# Fitting an antibody Fv to FtsK

A tyrosine at the start of a helix marks this site on the cell division protein FtsK. Valines and a phenylalanine follow it along the helix, and loops and charged side chains lie nearby.

Target sequence: MITTETTHSLIEHYYEKVKCFVMQSETTSLYKIDREFQVGYVVAAFIIDRLENDGVISPYETCMPRKVLMRCNNEEKTI

Starting Fv: VH: EVQLVESGGGLVQPGRSLRLSCTASGFDISGGQTDWVRQAPGKGLEWVAEIYAEQNNYHTEYAESVKGRFTISRDDSKSIVYLQMNSLRTEDTALYYCTRYLLPPDDGYDNEPPEVWGKGTTVTVSS VL: DIQMTQSPSSVSASVGDRVTITCRASQSISSFLNWYQQKPGKAPKLLIYKASNLQSGVPSRFSGSGSGTDFTLTISSLQPEDFASYFCQQLWSSPWTFGGGTKVEME

Modelled complex:
């Protein structure tokens, strides 16, 4: 069922796009994701939490960037 | 300095309309999500509405208490977000804040950007 | 809508006291909870995001804990500038509801 609860719909819509974008760099952060996709801090925070849970990025450490632990295939493109 | 400035508040009778504006100073509001939050006198905070950026098709969401009566919109060329409030009721009386966190330059740290809140604009709905 | 029940509604405390404030969500919100401080006549200020992460520039005497439905904000040694109101907000599902607030005031 597709809902009009759009914050979660934005999370689902953007997750794979963000994941591929993140995998193109060695580090990432909440504001780097939000700057690229302009989804706001709530959506970006959900996505970064899921990326961490999926093993894509390193756990949060105060004042440290998130290290990217996986690579996307080179032919993938962000929208 | 970085600020959000709300304007457009005032005293109105029930059933009338007002339009609030949220204007950014010292940064460009157009690149992200903006929210309206209100606080009735002596009460807690209530989220009202949000609008997303152009690449999110300007998606909007509303609290149930205002849905159908309030409309959030934005004019990115002017760096302004609006809240059109129609069919105002006495329970809409509150101090209205707009909020937005800043997108700092990428310095390689996963820091939470600072949230920016305006000082609020007062809406009083009274006979 | 997710209800946020915040307690106590007020607490009288002295400088140096340990203050504990709780929020309970009507359903699991994982760790998607923020804590705000609000002083009279001022806008709210973010203290803690995602339940336990200290916002930049916030003193280390503030800490947050919890996940699921039960969350706690602790001030380990109250300072004069900490007399204010405190609010939690859930960020799991819109509408982004706030707790009712806790006023921390001088004894």
């Amino acid at each position: 069922m597709i809902t009009t609860e759009t914050t979660h719909s934005l999370i689902e819509h953007y997750y794979e796009k963000v994941k591929c974008f993140v995998m193109q760099s060695e580090t990432t952060s909440l504001y780097k994701i939000d700057r690229e996709f302009q989804v706001g801090y709530v959506v970006a925070a959900f996505i970064i939490d899921r990326l961490e849970n999926d093993g894509v990025i390193s756990p949060y450490e105060t004042c440290m960037p998130r290290k990217v632990l996986m690579r996307c295939n080179n032919e993938e493109k962000t929208i | 300095e970085v600020q959000l400035v709300e304007s457009g508040g005032g005293l109105v009778q029930p059933g009338r309309s007002l339009r609030l504006s949220c204007t950014a100073s010292g940064f460009d509001i157009s690149g992200g999500q903006t929210d309206w939050v209100r606080q009735a006198p002596g009460k807690g905070l209530e989220w009202v509405a949000e609008i997303y950026a152009e690449q999110n098709n300007y998606h909007t969401e509303y609290a149930e208490s205002v849905k159908g009566r309030f409309t959030i919109s934005r004019d990115d060329s002017k760096s302004i977000v609006y809240l059109q409030m129609n069919s105002l009721r006495t329970e809409d009386t509150a101090l209205y804040y707009c909020t937005r966190y800043l997108l700092p330059p990428d310095d390689g740290y996963d820091n939470e950007p600072p949230e920016v809140w305006g000082k609020g604009t007062t809406v009083t709905v009274s006979s | 809508d997710i209800q946020m029940t915040q307690s106590p509604s007020s607490v009288s405390a002295s400088v140096g006291d340990r203050v504990t404030i709780t929020c309970r969500a009507s359903q699991s919100i994982s760790s998607f909870l923020n804590w705000y401080q609000q002083k009279p006549g001022k806008a709210p200020k973010l203290l803690i995001y995602k339940a336990s992460n200290l916002q930049s520039g916030v003193p280390s005497r503030f800490s947050g804990s919890g996940s699921g439905t039960d969350f706690t904000l602790t001030i380990s040694s109250l300072q004069p500038e900490d007399f204010a109101s405190y609010f939690c907000q859930q960020l799991w599902s819109s509408p982004w509801t706030f707790g009712g607030g806790t006023k921390v005031e001088m004894e």

Nothing here is measured: both the structures and the effects of the swaps are computed predictions. Binder residues carry the label VH or VL, and unlabelled residues, such as that tyrosine, Y41, belong to the target. Numbering runs sequentially along each chain. Each candidate is built on the incumbent, the best design so far.

## The Y41 helix and its neighbours

Do Y to F at position 101, Y to I at 109 and P to E at 114 in VH, with F to W at 32 in VL, do anything to binding?

Result: Yes, they greatly strengthen predicted binding, and this candidate becomes the incumbent. Without its hydroxyl, VH F101 gives up a hydrogen bond to D34 and lies against Y41 and V42. VL W32 meets the same A45, F46 and D49 with a larger ring. VH I109 keeps C63 but loses M64, and VH 114 has no lasting contact either way. A better nonpolar fit along the helix is plausible, though no single swap can take the credit.

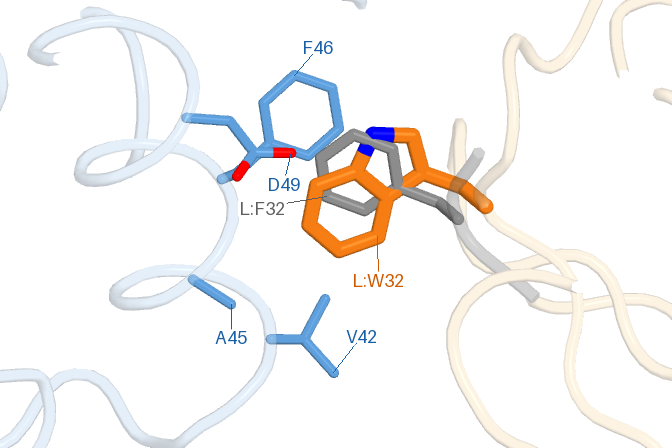
VL F to W at position 32, with the old side chain gray, the new one orange, and target V42, A45, F46 and D49 blue. These views use one predicted model apiece and draw its polar contacts as dashes; only those that persist from model to model count as bonds in the text.

With E to D at position 50, L to V at 103 and D to K at 107 in VH, would the complex be more or less stable?

Result: Far less stable in the prediction, with no reliable binding pose. In the incumbent, VH L103 nestles among L30, Y31, D34 and Y41, which a shorter valine may not reach. VH E50 only grazes H8 and VH D107 has no regular partner, but their swaps could also contribute.

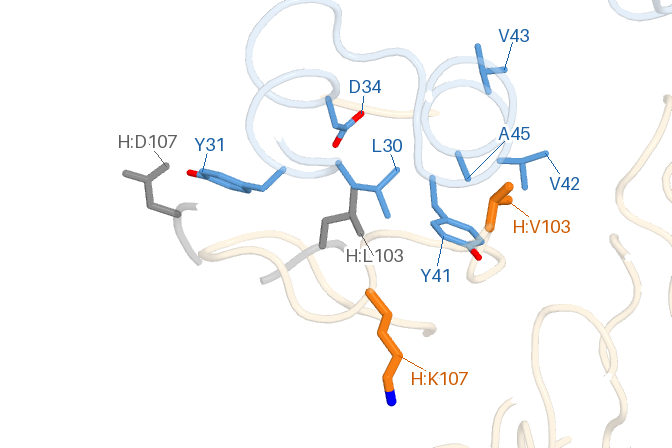
VH L to V at position 103 and D to K at 107, overlaid on the earlier pose, with target L30, Y31, D34 and Y41.

Would ordering Q to E at position 33, Y to W at 52 and A to S at 53 in VH, with W to L at 32 in VL, give a better binder?

Result: No, a much worse one is predicted, and its placement is uncertain. VH Y52 normally hydrogen-bonds to H8 and rests on L10, V39 and V43, where tryptophan may be too bulky. Leucine at VL 32 removes the ring beside F46. VH Q33 and VH A53 have only marginal contacts to lose.

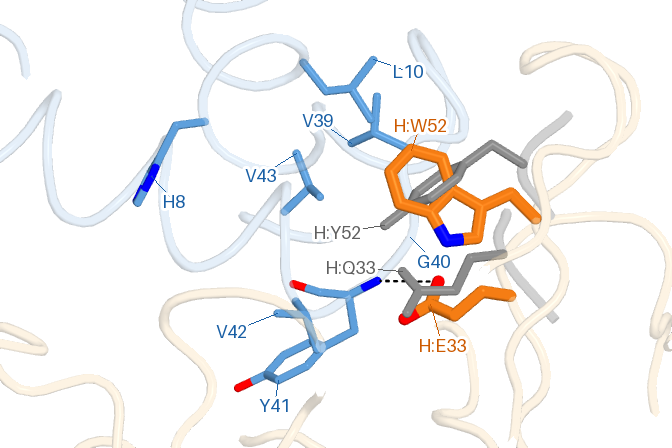
VH Y to W at position 52 and Q to E at 33, with target H8, L10 and V39 through V43.

## The loop around Q38 and the adjoining helices

Do Q to W at position 33, N to W at 56, F to M at 101 and I to Q at 109, all in VH, reduce binding?

Result: Yes, predicted binding drops sharply, and no dependable pose emerges. The small amide of VH N56 links Y14 and the F37 backbone, a pairing tryptophan is unlikely to reproduce. The other swaps add bulk near G40, remove a ring from Y41 and V42, and put a polar group by C63.

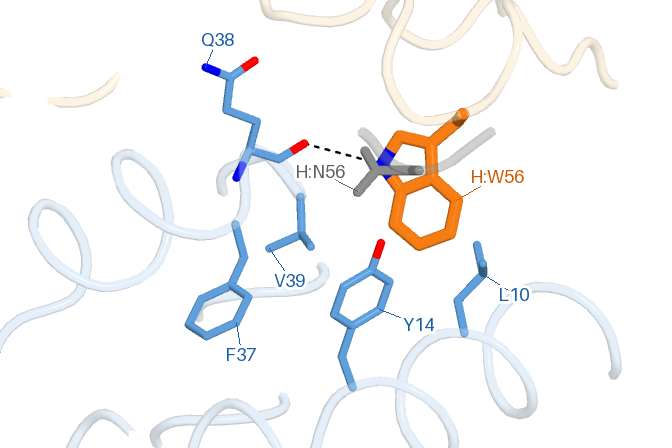
VH N to W at position 56, with target Y14, F37, Q38 and V39.

How would S to T at position 30, Q to F at 33, F to H at 101 and D to E at 107 in VH change engagement?

Result: They weaken modelled engagement severely, leaving the pose unresolved. Histidine may be too polar for the place VH F101 holds on Y41 and V42, and phenylalanine may crowd the stretch from V39 to V42 that VH Q33 skims. The other swaps are conservative and involve little or no contact.

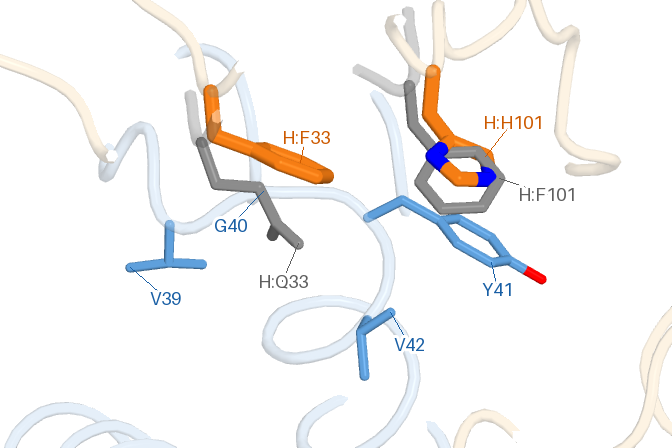
VH Q to F at position 33 and F to H at 101, with target V39 through V42.

## The L30 and F46 surfaces

What is the expected outcome of L to I at position 103, D to I at 107 and D to N at 110 in VH, with Y to L at 49 in VL?

Result: Likely much impaired relative to the incumbent, with no trustworthy pose. Neutral asparagine cannot keep the salt bridge from VH D110 to R66, and isoleucine's branching may fit poorly where VH L103 meets L30 and Y31. VH D107 lacks a steady partner, and the framework residue VL Y49 only brushes Y41.

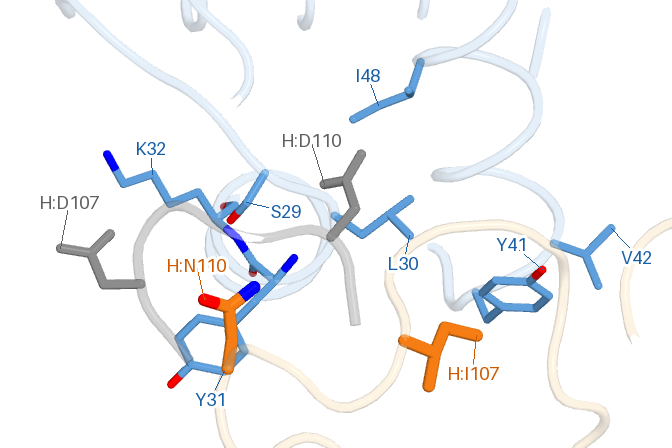
VH D to N at position 110 and D to I at 107, overlaid on the earlier pose, with target S29, L30, Y31 and K32.

Do Y to P at position 52 and N to H at 56 in VH, with L to V at 91 and W to M at 92 in VL, affect binding at all?

Result: Yes, they greatly weaken predicted binding, and the Fv cannot be placed reliably. Proline removes the ring lying on L10, V39 and V43 and may distort CDR-H2, while histidine may miss the hydrogen bonds of VH N56. Both VL swaps shrink side chains near F46.

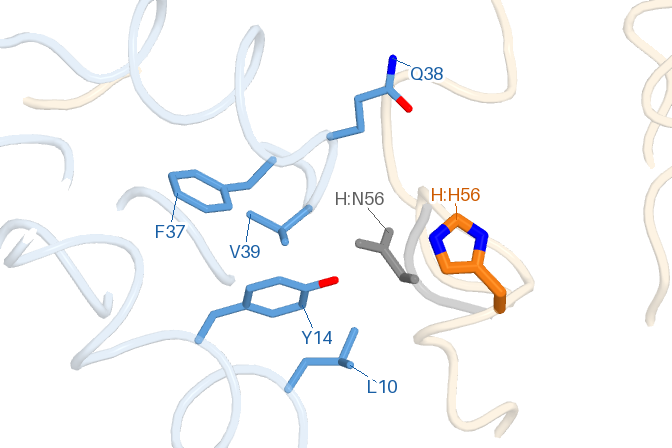
VH N to H at position 56, overlaid on the earlier pose, with target Y14, F37, Q38 and V39.

If Q to R at position 33 and I to G at 109 went into VH, and W to F at 32 into VL, would the complex be more or less stable?

Result: It is computed to be far less stable, with no settled pose. Arginine brings a long, charged side chain near nonpolar V39 and V42, and glycine removes the side chain touching C63. Phenylalanine at VL 32 docks in the starting design, so it seems unlikely to be the whole explanation.

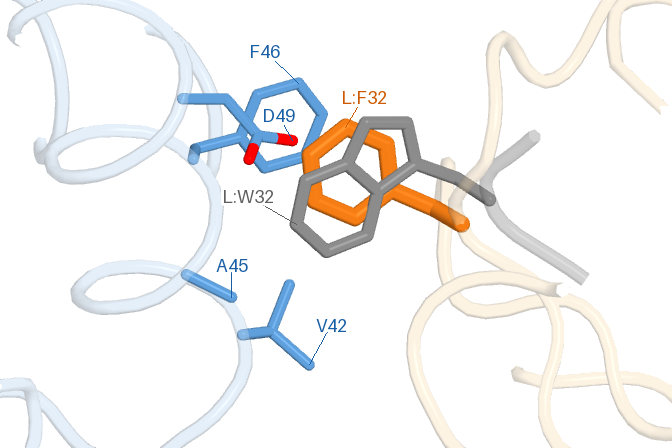
VL W to F at position 32, with target V42, A45, F46 and D49.

## CDR-H3 and the loop from Y60 to R66

Would ordering G to T at position 108, I to Y at 109 and N to D at 111 in VH give a better binder?

Result: Yes, a better binder is predicted, and it becomes the incumbent. VH T108 gains a contact with Y31, and the restored VH Y109 covers C63, M64 and P65, where isoleucine reaches only C63. VH N111 merely grazes L30, whereas VH D111 sits against L30 and Y60, makes a backbone hydrogen bond to Y41 and takes over the R66 salt bridge from VH D110. The loop also gains contacts with R35, suggesting that it reseats as a unit.

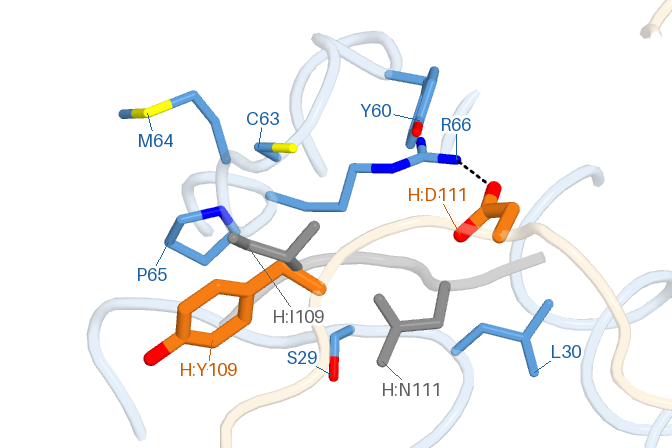
VH I to Y at position 109 and N to D at 111, with target L30, Y60 and C63 through R66.

Do Y to V at position 52, P to D at 105 and Y to L at 109 in VH reduce binding?

Result: Yes, they reduce predicted binding. VH V52 loses L10, V39 and V43, and VH L109 leaves C63, M64 and P65, so both patches may need the reach of a ring. Despite its opposite charge, VH D105 hardly meets R35, and the backbone hydrogen bond made by VH P105 disappears.

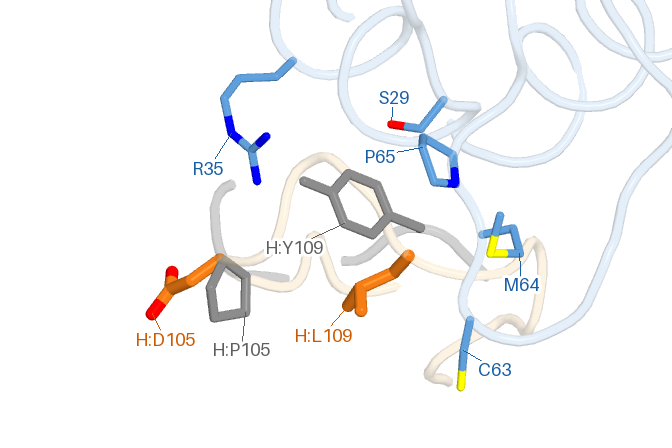
VH Y to L at position 109 and P to D at 105, with target R35, C63, M64 and P65.

## Across the VH footprint

How would G to S at position 32, Q to W at 33 and P to L at 104 in VH change engagement?

Result: They weaken it greatly in the model. VH W33 gains packing against V42 and V43, but VH F101 loses V42, perhaps displaced. Backbone hydrogen bonds from VH 32 to Q38 and from VH 104 to R35 also vanish. The added nonpolar contact apparently does not repay these losses.

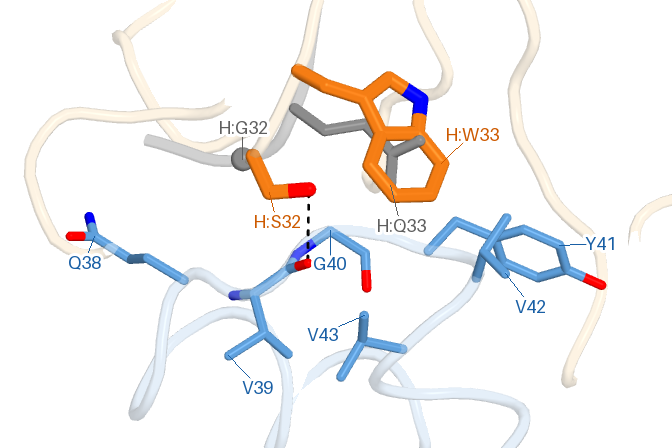
VH Q to W at position 33 and G to S at 32, with target Q38 through V43.

What binding outcome is expected from Y to R at position 52, Y to D at 109 and D to M at 111 in VH?

Result: Likely far poorer than the incumbent's. VH R52 keeps only L10, and VH D109 trades broad packing for a hydrogen bond to the C63 backbone. VH M111 retains Y41 and Y60 but loses the R66 salt bridge. Charge thus arrives at nonpolar patches and leaves the spot where it has a partner, a plausible mismatch.

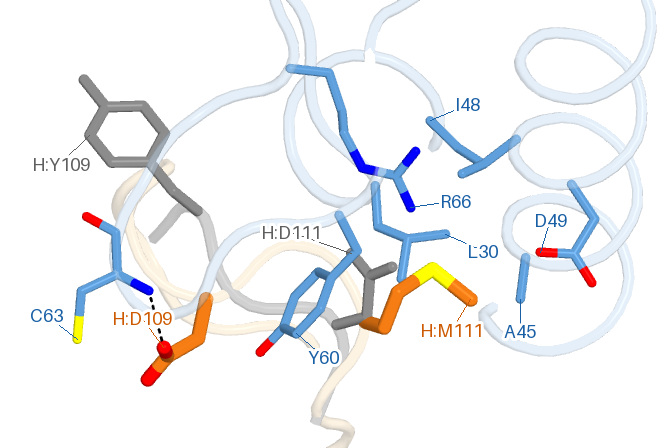
VH D to M at position 111 and Y to D at 109, with target L30, Y60, C63 and R66.

Do N to Y at position 57, H to Y at 59 and P to G at 104 in VH, with W to F at 32 in VL, make any difference to binding?

Result: Yes, predicted binding is much weaker. VH Y59 adds I2 and L10 to its T6 contact, VH Y57 finds no partner, and VL F32 keeps the same neighbours. VH G104, however, loses the R35 hydrogen bond and most contact with Y31. Flexible glycine may loosen a loop that proline holds in shape.

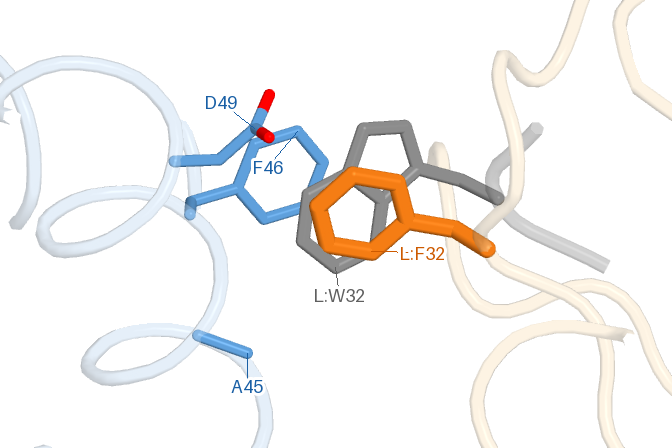
VL W to F at position 32, with target A45, F46 and D49.

With G to M at position 32, D to I at 111 and E to I at 114 in VH, and W to R at 92 in VL, would the complex be more or less stable?

Result: Much less stable by prediction, with no convincing pose. Isoleucine at VH 111 cannot pair with R66, and arginine replaces the VL W92 ring against F46. A side chain at VH 32 may also upset the backbone bond to Q38. VH E114 has only a faint Y31 contact to lose.

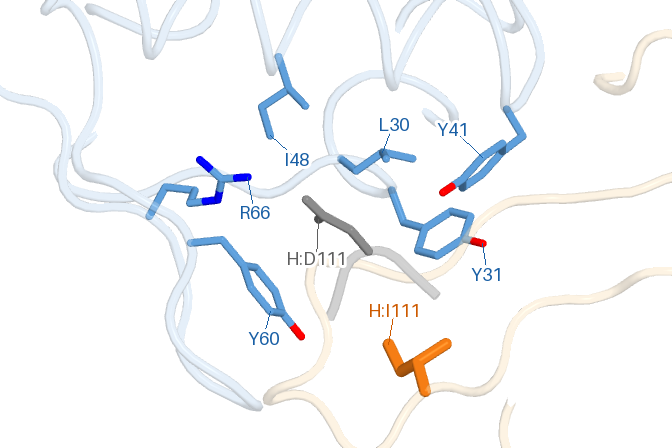
VH D to I at position 111, overlaid on the earlier pose, with target L30, Y41, Y60 and R66.

## The CDR-H2 tip and the CDR-H3 base

Would ordering A to Q at position 53, Q to L at 55 and D to M at 111 in VH improve on the incumbent?

Result: No, a worse binder is expected. VH Q53 gains a hydrogen bond to the Q38 backbone, but VH L55 loses those to Y14 and the E36 backbone. VH M111 reaches I48 while giving up R66. The lost polar pairings seem to outweigh the gains.

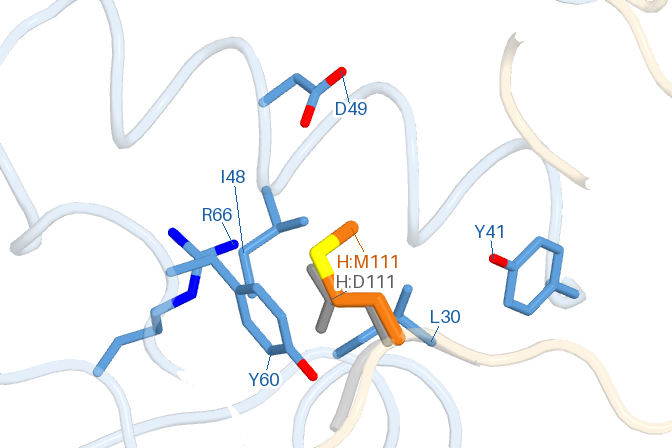
VH D to M at position 111, with target L30, Y41, I48, Y60 and R66.

Do D to I at position 110, P to R at 113 and E to I at 114 in VH reduce binding?

Result: Yes, modelled binding falls steeply. VH 110 moves from Y60 to Y31, VH R113 stays on Y41, and VH I114 gains a backbone hydrogen bond to Y31. These local changes do not explain so large a drop, although VH F101 losing V42 and VH L103 losing R35 suggest a shifted loop.

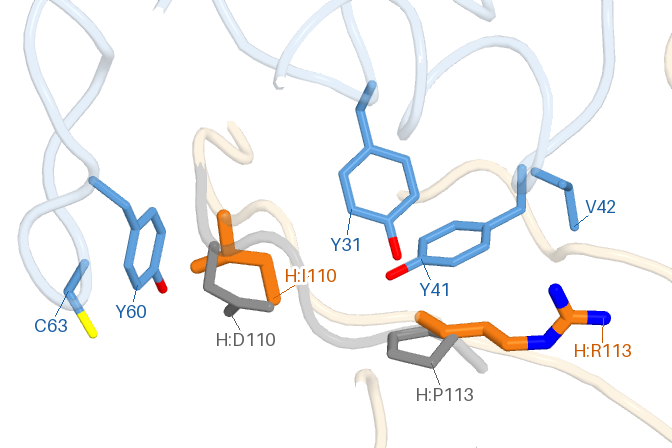
VH D to I at position 110 and P to R at 113, with target Y31, Y41, V42 and Y60.

How would Q to L at position 55, F to Y at 101 and P to K at 113 in VH change engagement?

Result: They weaken predicted engagement. VH L55 touches F37 and Q38 but forfeits glutamine's hydrogen bonds. VH Y101 regains its bond to D34 while leaving V42, and VH K113 remains against Y41. Both candidates carrying VH L55 fall behind, which suggests, without isolating it, that glutamine suits this spot better.

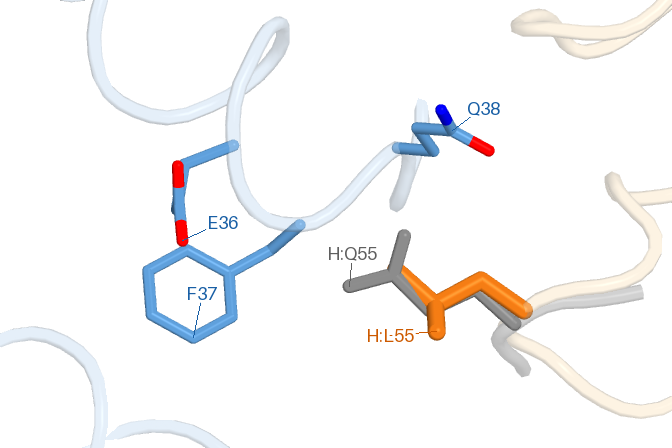
VH Q to L at position 55, with target E36, F37 and Q38.

## The whole interface

The best design is the incumbent that introduces VH T108 and VH D111. It also carries VH F101, VH E114 and VL W32, with VH 109 back at its original tyrosine. It is predicted to be far better than the start, with moderate confidence in the modelled interface.

Final Fv: VH: EVQLVESGGGLVQPGRSLRLSCTASGFDISGGQTDWVRQAPGKGLEWVAEIYAEQNNYHTEYAESVKGRFTISRDDSKSIVYLQMNSLRTEDTALYYCTRFLLPPDDTYDDEPEEVWGKGTTVTVSS VL: DIQMTQSPSSVSASVGDRVTITCRASQSISSWLNWYQQKPGKAPKLLIYKASNLQSGVPSRFSGSGSGTDFTLTISSLQPEDFASYFCQQLWSSPWTFGGGTKVEME

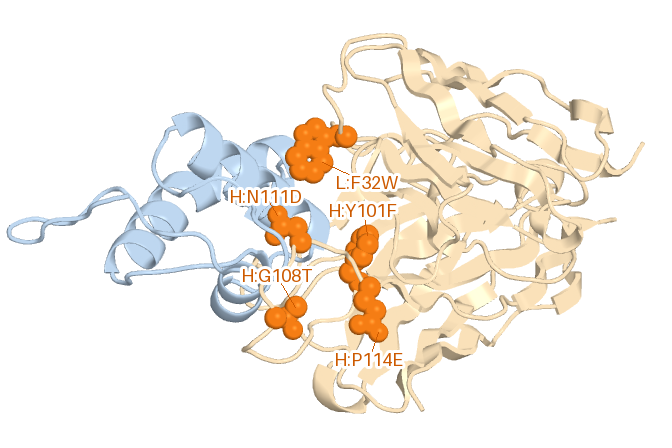
The final complex, with the target pale blue, the binder pale orange and side chains that differ from the start as orange spheres.

## What this FtsK surface wants

Because every candidate combines swaps, preferences at single positions are inferences. The predictions favor aromatic rings on the nonpolar patches: VH F101 on Y41 and V42, VH Y52 on L10, V39 and V43, VH Y109 on C63 through P65, and VL W32 and VL W92 around F46.

They also favor well-placed polar partners: the amides of VH Q55 and VH N56 along the E36 and F37 backbone, and an aspartate facing R66, supplied by VH D111. Salt bridges from VH D106 to R35 and VL K50 to D49 complete the modelled interface, though no candidate varies those residues.

Finally, they favor keeping VH G32 and the prolines at VH 104, 105 and 113, which probably shape the loops. They disfavor bulk or charge at VH 33, replacing the interface rings with smaller or charged groups, and trading a hydrogen bond at VH 55 or the R66 salt bridge for nonpolar contact.